Q: The target is a DUF2789 domain-containing protein: MHIENHSITSLFEQLGIGDSEEDINRFINRFAPIPSAVELHEAHCWNQSQAAFLKQAKEEDADWAEVVDQLNVMLRQA

The starting minibinder is: SKEEIKEALKRLQKALIELFDEVYETLEDLKKASDDEELKEAFEELQRSNVRLMIKIFKIIRSLIKKLDQ

Here is the predicted structure of the unmutated complex.
Amino acid sequence: MHIENHSITSLFEQLGIGDSEEDINRFINRFAPIPSAVELHEAHCWNQSQAAFLKQAKEEDADWAEVVDQLNVMLRQA
Amino acid sequence: SKEEIKEALKRLQKALIELFDEVYETLEDLKKASDDEELKEAFEELQRSNVRLMIKIFKIIRSLIKKLDQ
Repeated sequence: MHIENHSITSLFEQLGIGDSEEDINRFINRFAPIPSAVELHEAHCWNQSQAAFLKQAKEEDADWAEVVDQLNVMLRQA
Repeated sequence: SKEEIKEALKRLQKALIELFDEVYETLEDLKKASDDEELKEAFEELQRSNVRLMIKIFKIIRSLIKKLDQ
């Protein structure tokens, strides 16, 4: 059984942001690059709940941590 | 129909996101209003529980939506 519970698409769904390919690309283009001195969860593109999710999911959920790291890379590209 | 159920599940996800956001923000306000360190810690634990619950519920909902596509 293939279930995409832990992908960039499902992360954007979980954050309550548009999760289509177009929506994800638009979000990345709008906010990348975040400064190297700023942690992912500290970026100004998140509301308080989104920031808390990103920090806590990375710390407590190994499957989400991998996707959060992927998002971090995507948002730091030039 | 399966499509109607999927749409209802997506509406449920949106409502839950709004609820979890409101709960988190209210707890943050309570933390800021508190001078008692034990109360602050309790509110922080509720915030952590809120995130864990959000993760669990969305995992179930995503699994249900995926099953409807099969």

A: Every structure here is predicted, and every verdict on binding is computed from those structures rather than measured.

Q: Is the binder mutant Asp21→Arg + Arg52→Pro + Gln70→Met stronger or weaker than the start?

A: Far weaker, in the prediction. It has no reliable placement on the target. Asp21 originally hydrogen-bonds to target Ser49 and Arg52 pairs with target Glu60, while Gln70 lacks a steady partner. Proline cannot keep that salt bridge and may distort the binder's second helix.

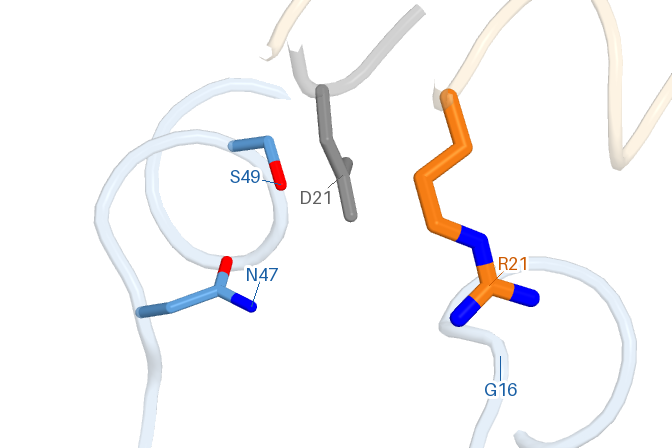
Binder Asp21→Arg near target Asn47 and Ser49, with the old side chain gray, the new orange and target residues blue. The close-ups each come from a single predicted structure, whose polar contacts are dashed; some don't hold up in repeat predictions, and the text doesn't count them.

Q: Could Ile17→Met + Arg48→Val + Phe58→Tyr weaken the interaction?

A: Yes, a severe weakening is predicted. The original side chains rest against target Gly16, Gln56 and Gln14, respectively. The mutant's position is uncertain, so contacts cannot identify a culprit.

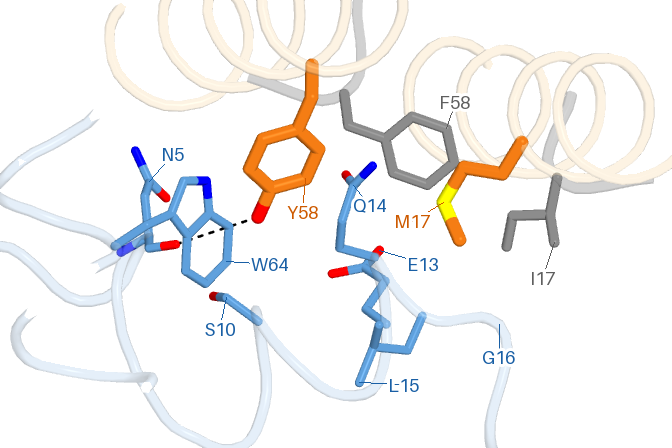
Binder Ile17→Met + Phe58→Tyr near target Gln14, Gly16 and Trp64.

Q: Briefly: Asp21→Gly + Lys59→Asn + Arg62→Leu and binding?

A: Predicted binding improves, making this the best design so far. Unlike the unengaged lysine, Asn59 hydrogen-bonds to target His6, Asp61 and Trp64. Leu62 keeps arginine's contact with target Ser10 and Trp64 but loses its polar links to Glu13 and Gln14. Gly21 gives up the hydrogen bond to target Ser49. The new bonds may outweigh these losses, though no replacement is tested alone.

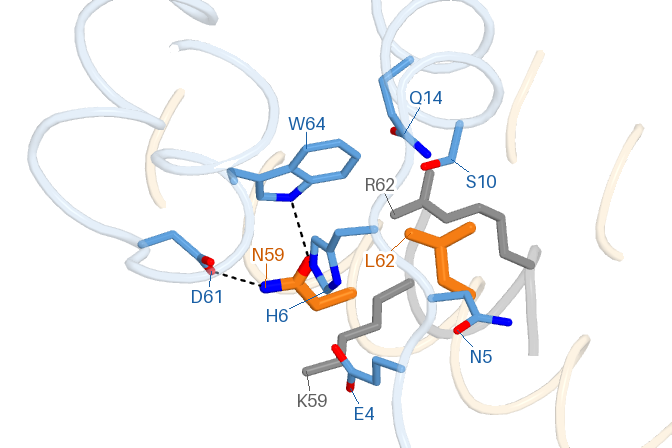
Binder Arg62→Leu + Lys59→Asn near target His6, Ser10, Asp61 and Trp64.

Q: Should I expect adding Arg48→Lys + Asn50→Phe + Asn59→Lys to boost binding?

A: No, expect a decline. Lys48 preserves a backbone hydrogen bond with target Gln56, Lys59 trades hydrogen bonds for salt bridges to target Asp61 and Asp63, and position 50 stays unengaged. Binder Met54 loses target Phe53, but other contacts form, leaving the cause unclear.

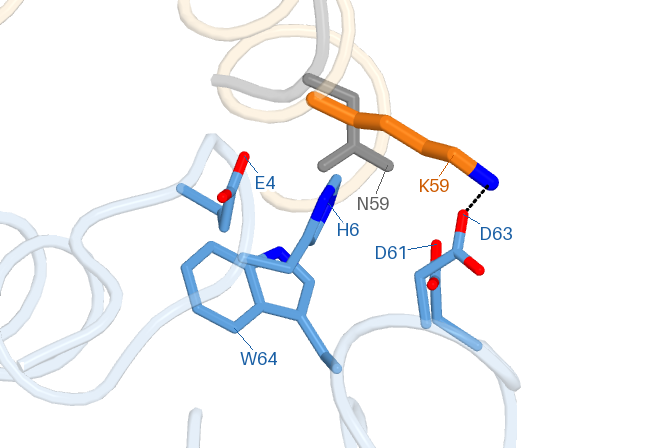
Binder Asn59→Lys near target His6, Asp61 and Asp63.

Q: Stronger or weaker with Tyr24→Thr + Arg52→Glu + Leu62→Gly?

A: Much weaker, as modelled, with no dependable arrangement. Smaller residues probably sacrifice Tyr24's packing against target Gln48, Ser49 and Ala52, and Leu62's against target Ser10 and Trp64. Glu52 may also repel target Glu60.

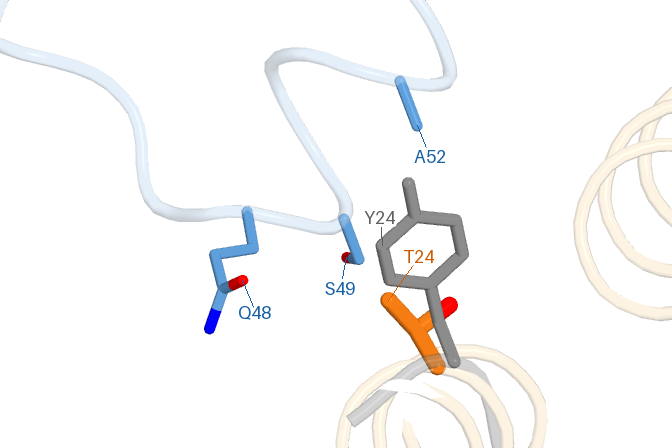
Binder Tyr24→Thr, overlaid on the earlier pose, near target Gln48, Ser49 and Ala52.

Q: Could Met54→Phe + Leu62→Phe + Lys66→Arg weaken binding?

A: Yes, a large loss is predicted, and no clear complex emerges. Beforehand, Met54 meets target Phe53, Leu62 meets target Ser10 and Trp64, and Lys66 meets target Ile3 and Asn5. Rigid rings may fit poorly where more flexible chains sit.

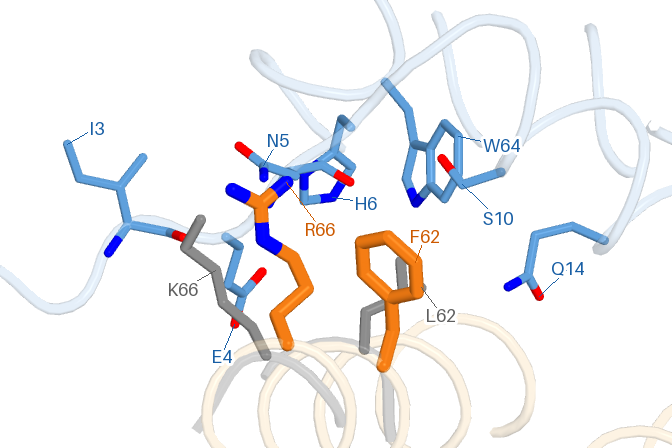
Binder Leu62→Phe + Lys66→Arg, overlaid on the earlier pose, near target Ile3, Asn5 and Trp64.

Q: What does Asn59→Phe + Leu62→Ala + Lys66→Ala do to binding?

A: It sharply impairs predicted binding, leaving the docking unresolved. Phenylalanine cannot reproduce Asn59's hydrogen bonds, and the alanines probably fall short of the target surface that Leu62 and Lys66 cover.

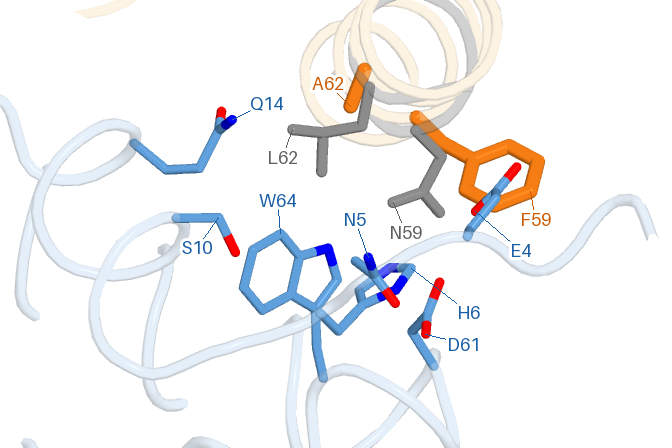
Binder Asn59→Phe + Leu62→Ala, overlaid on the earlier pose, near target His6, Asp61 and Trp64.

Q: Should I expect a boost from Gln13→Asn + Arg48→Lys + Asn59→Lys?

A: Yes, a boost is predicted, and this becomes the best design so far. Binder Gln13 only grazes target Glu13, whereas Asn13 hydrogen-bonds to target Gln14. Lys48 keeps the backbone bond, Lys59 pairs with target Asp61 and Asp63, and binder Ile55 gains target Trp64 as Leu62 leaves it. Both lysines also appear in the unfavorable Asn50→Phe mutant, suggesting that Asn13 helps, Phe50 hurts, or both.

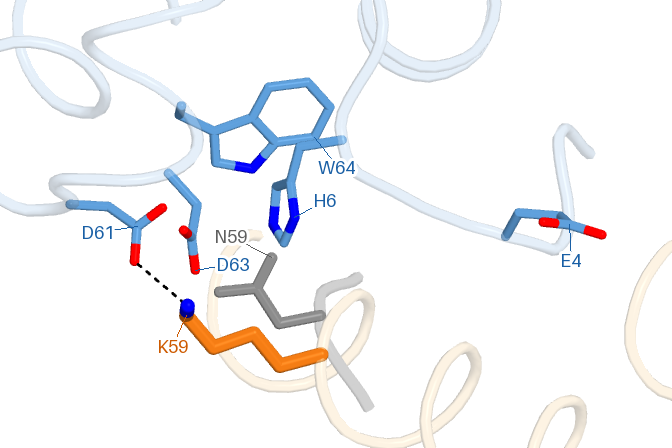
Binder Asn59→Lys near target Asp61, Asp63 and Trp64.

Q: On that design, is Ile17→Val + Met54→Trp + Lys66→Arg stronger or weaker?

A: Far weaker, by prediction. Trp54 reaches target Gln14 and Ser49 as well as Phe53, and Arg66 meets target Asn5. However, binder Val17, Val51 and Ile55 lose target Glu13, Phe53 and Trp64, respectively. The bulky tryptophan may push its neighbors away.

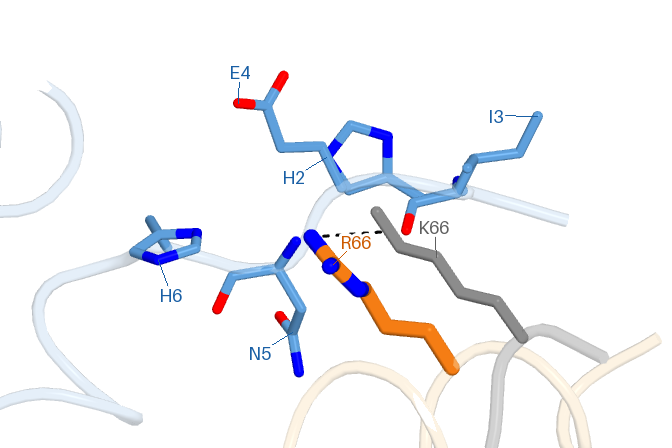
Binder Lys66→Arg near target Glu4 and Asn5.

Q: Could Glu25→Arg + Lys59→His + Leu62→Arg weaken the interaction?

A: Yes, expect a steep drop, with no trustworthy placement. Glu25 is marginal, while Leu62 lies against target Ile3 and Asn5. Mostly neutral histidine probably forfeits Lys59's salt bridges. Arg62 is harder to blame, since the starting design accommodates it.

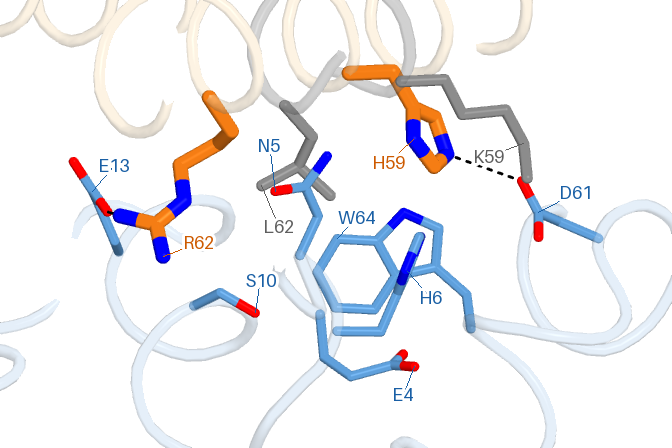
Binder Leu62→Arg + Lys59→His near target Asn5, Glu13 and Asp61.

Q: Briefly: Gly21→Leu + Val51→Gln + Arg52→Tyr?

A: Computed binding suffers greatly, and the binder's position is unclear. Gly21 only skims target Ser49. Polar glutamine may suit target Phe53 less than Val51 does, and tyrosine lacks Arg52's charge for target Glu60.

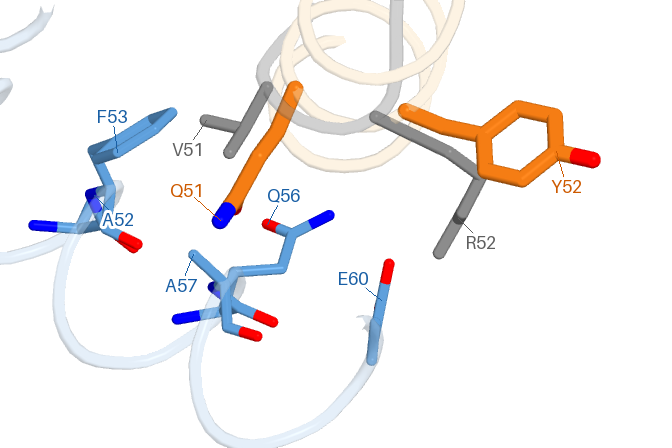
Binder Val51→Gln + Arg52→Tyr, overlaid on the earlier pose, near target Phe53, Gln56 and Glu60.

Q: Should Val51→Gln + Arg52→Lys + Leu62→Gln boost binding?

A: No, expect a large decline, without a convincing complex. Position 52 stays positive, but that is not enough. Making binder Val51 and Leu62 polar plausibly undermines their packing against target Phe53 and Ile3, respectively.

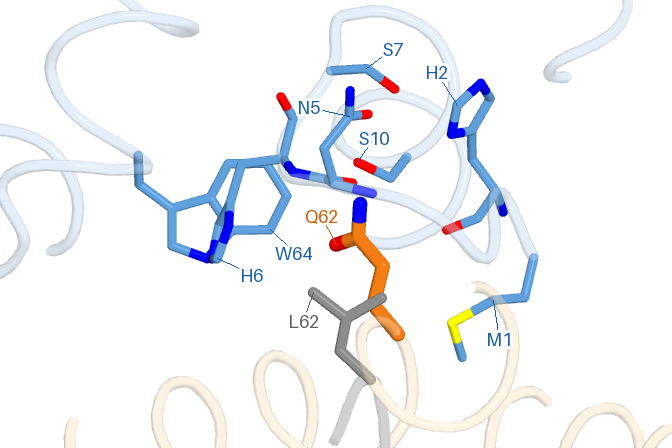
Binder Leu62→Gln, overlaid on the earlier pose, near target Asn5, His6 and Ser10.

Q: Pick the word for Glu28→Asp + Ile55→Val + Ile65→Thr: stronger or weaker?

A: Weaker, by a wide predicted margin, and the docking is uncertain. Ile55 nestles among target Phe53, Ala57, Asp61 and Trp64, while binder Glu28 and Ile65 touch target Gln48 and Ile3. Each replacement shortens a side chain, suggesting that reach matters.

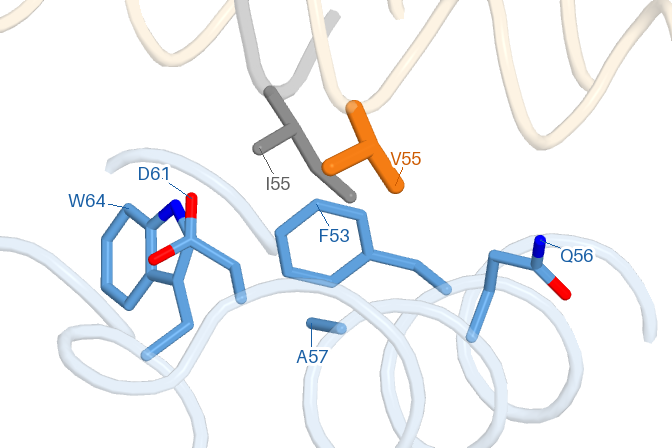
Binder Ile55→Val near target Phe53, Ala57 and Trp64.

Q: Could Ile17→Trp + Gly21→Tyr + Ile65→Tyr weaken binding?

A: Yes, greatly, according to the prediction. Trp17 spreads across target Gln14, Leu15, Gly16 and Gln50, but the tyrosines make only glancing contact. The binder shifts, perhaps to accommodate the rings, and its Asn13, Met54 and Ile55 lose their links to target Gln14, Phe53 and Trp64.

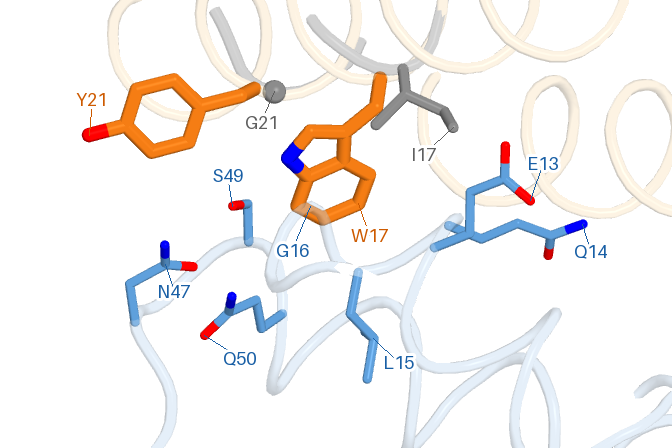
Binder Ile17→Trp + Gly21→Tyr near target Gln14, Gly16 and Ser49.

Q: How does Glu28→Leu + Leu62→Tyr + Lys66→Leu affect binding?

A: It badly impairs modelled binding, with no settled arrangement. Lys66 only brushes target Glu4, so disturbing Glu28 beside target Gln48, or Leu62 beside target Ile3 and Asn5, may matter more.

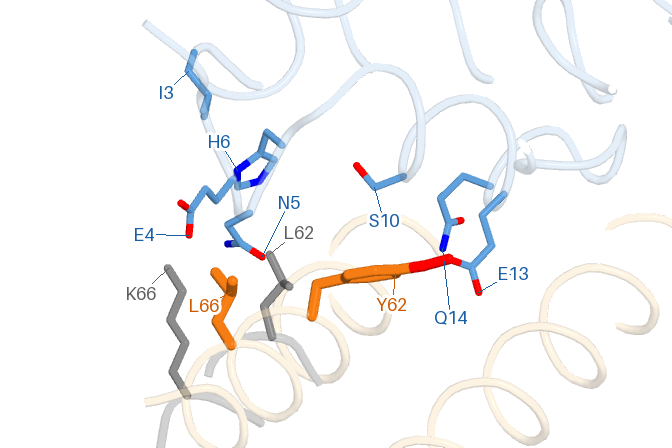
Binder Leu62→Tyr + Lys66→Leu near target Ile3, Glu4 and Asn5.

Q: Should I expect a gain from Ile17→Gln + Met54→Tyr + Lys59→Arg?

A: No, expect a major loss. The mutant cannot be placed reliably. Arginine retains Lys59's charge, though not its shape. The other replacements add polar groups where Ile17 meets target Glu13 and Gln14 and Met54 meets target Phe53, possibly spoiling that packing.

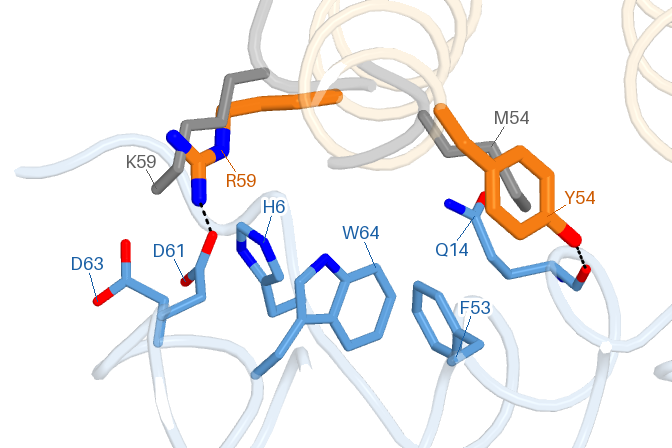
Binder Lys59→Arg + Met54→Tyr near target Phe53, Asp61 and Asp63.

Q: Stronger or weaker with Met54→Ile + Leu62→Val + Asp69→Val?

A: Much weaker, as computed. Ile54 hardly reaches target Phe53, Val62 keeps target Asn5 but not Ile3, and position 69 remains unengaged. Hydrophobic character alone seems insufficient without the length and shape to match.

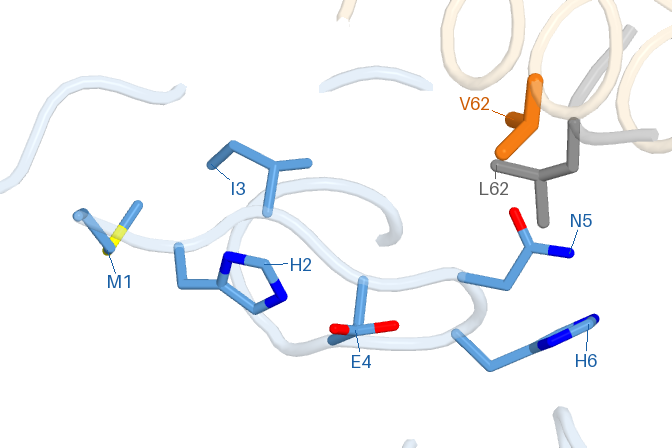
Binder Leu62→Val near target Ile3 and Asn5.

Q: Could Lys48→Tyr + Val51→Tyr + Leu62→Thr weaken the interaction?

A: Yes, a heavy loss is expected, with no well-defined complex. Lys48's bond to target Gln56 involves backbone, so might survive replacement. Tyrosine may crowd Val51's place against target Phe53 and Gln56, and threonine offers less packing surface than Leu62.

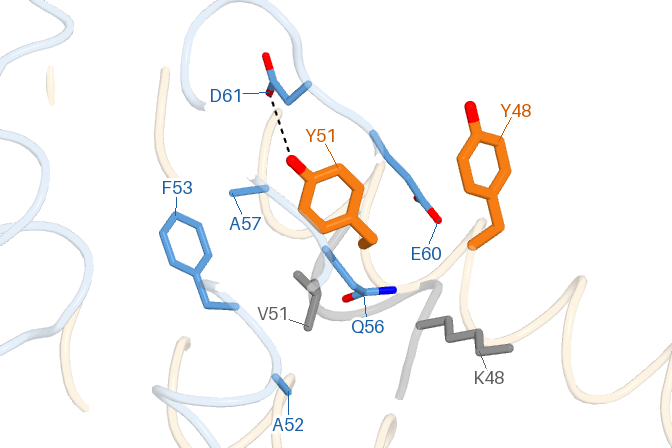
Binder Val51→Tyr + Lys48→Tyr near target Phe53 and Gln56.

Q: Briefly: Ile17→Ser + Leu62→Ser + Lys66→Asn and binding?

A: Predicted binding falls steeply. Ser17 hydrogen-bonds to the backbone of target Gln14, but Ser62 and Asn66 scarcely reach the target. The binder shifts, losing Asn13's hydrogen bond and Ile55's contact with target Trp64. The new bond apparently cannot repay these losses.

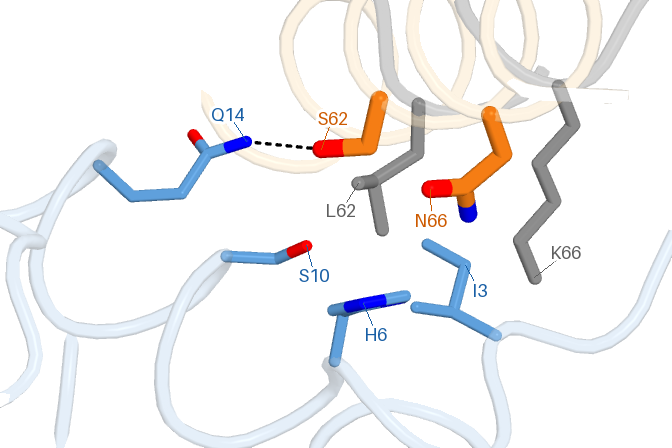
Binder Leu62→Ser + Lys66→Asn near target His6 and Ser10, with the old binder overlaid on the new pose.

Q: Which design is best overall?

A: The one carrying Gln13→Asn + Asp21→Gly + Arg48→Lys + Arg62→Leu, with position 59 back at lysine. It is predicted to bind far better than the start, with a confidently modelled interface: SKEEIKEALKRLNKALIELFGEVYETLEDLKKASDDEELKEAFEELQKSNVRLMIKIFKIILSLIKKLDQ

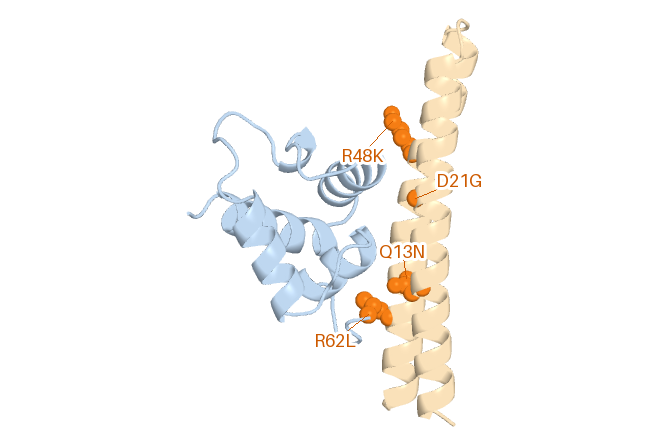
The final complex, with the target pale blue, the binder pale orange and side chains that differ from the start as orange spheres.

Q: What does this target want from a binder?

A: The predictions favor a closely fitted hydrophobic face on the binder's second helix: Val51, Met54 and Ile55 around target Phe53, Ile55 and Phe58 against target Trp64, and Leu62 and Ile65 beside target Ile3. Positive side chains flank it, with Arg52 facing target Glu60 and Lys59 facing target Asp61 and Asp63. On the first helix, they favor polar Asn13 and nonpolar Ile17 at target Gln14, with Tyr24 and Glu28 against target Gln48.

Because replacements come in groups, individual preferences remain inferences. Still, the predictions disfavor mutants that put aromatic rings at binder positions 51, 54 or 62, shorten the hydrophobic side chains at 17, 55 or 62, or remove the positive charge at 52.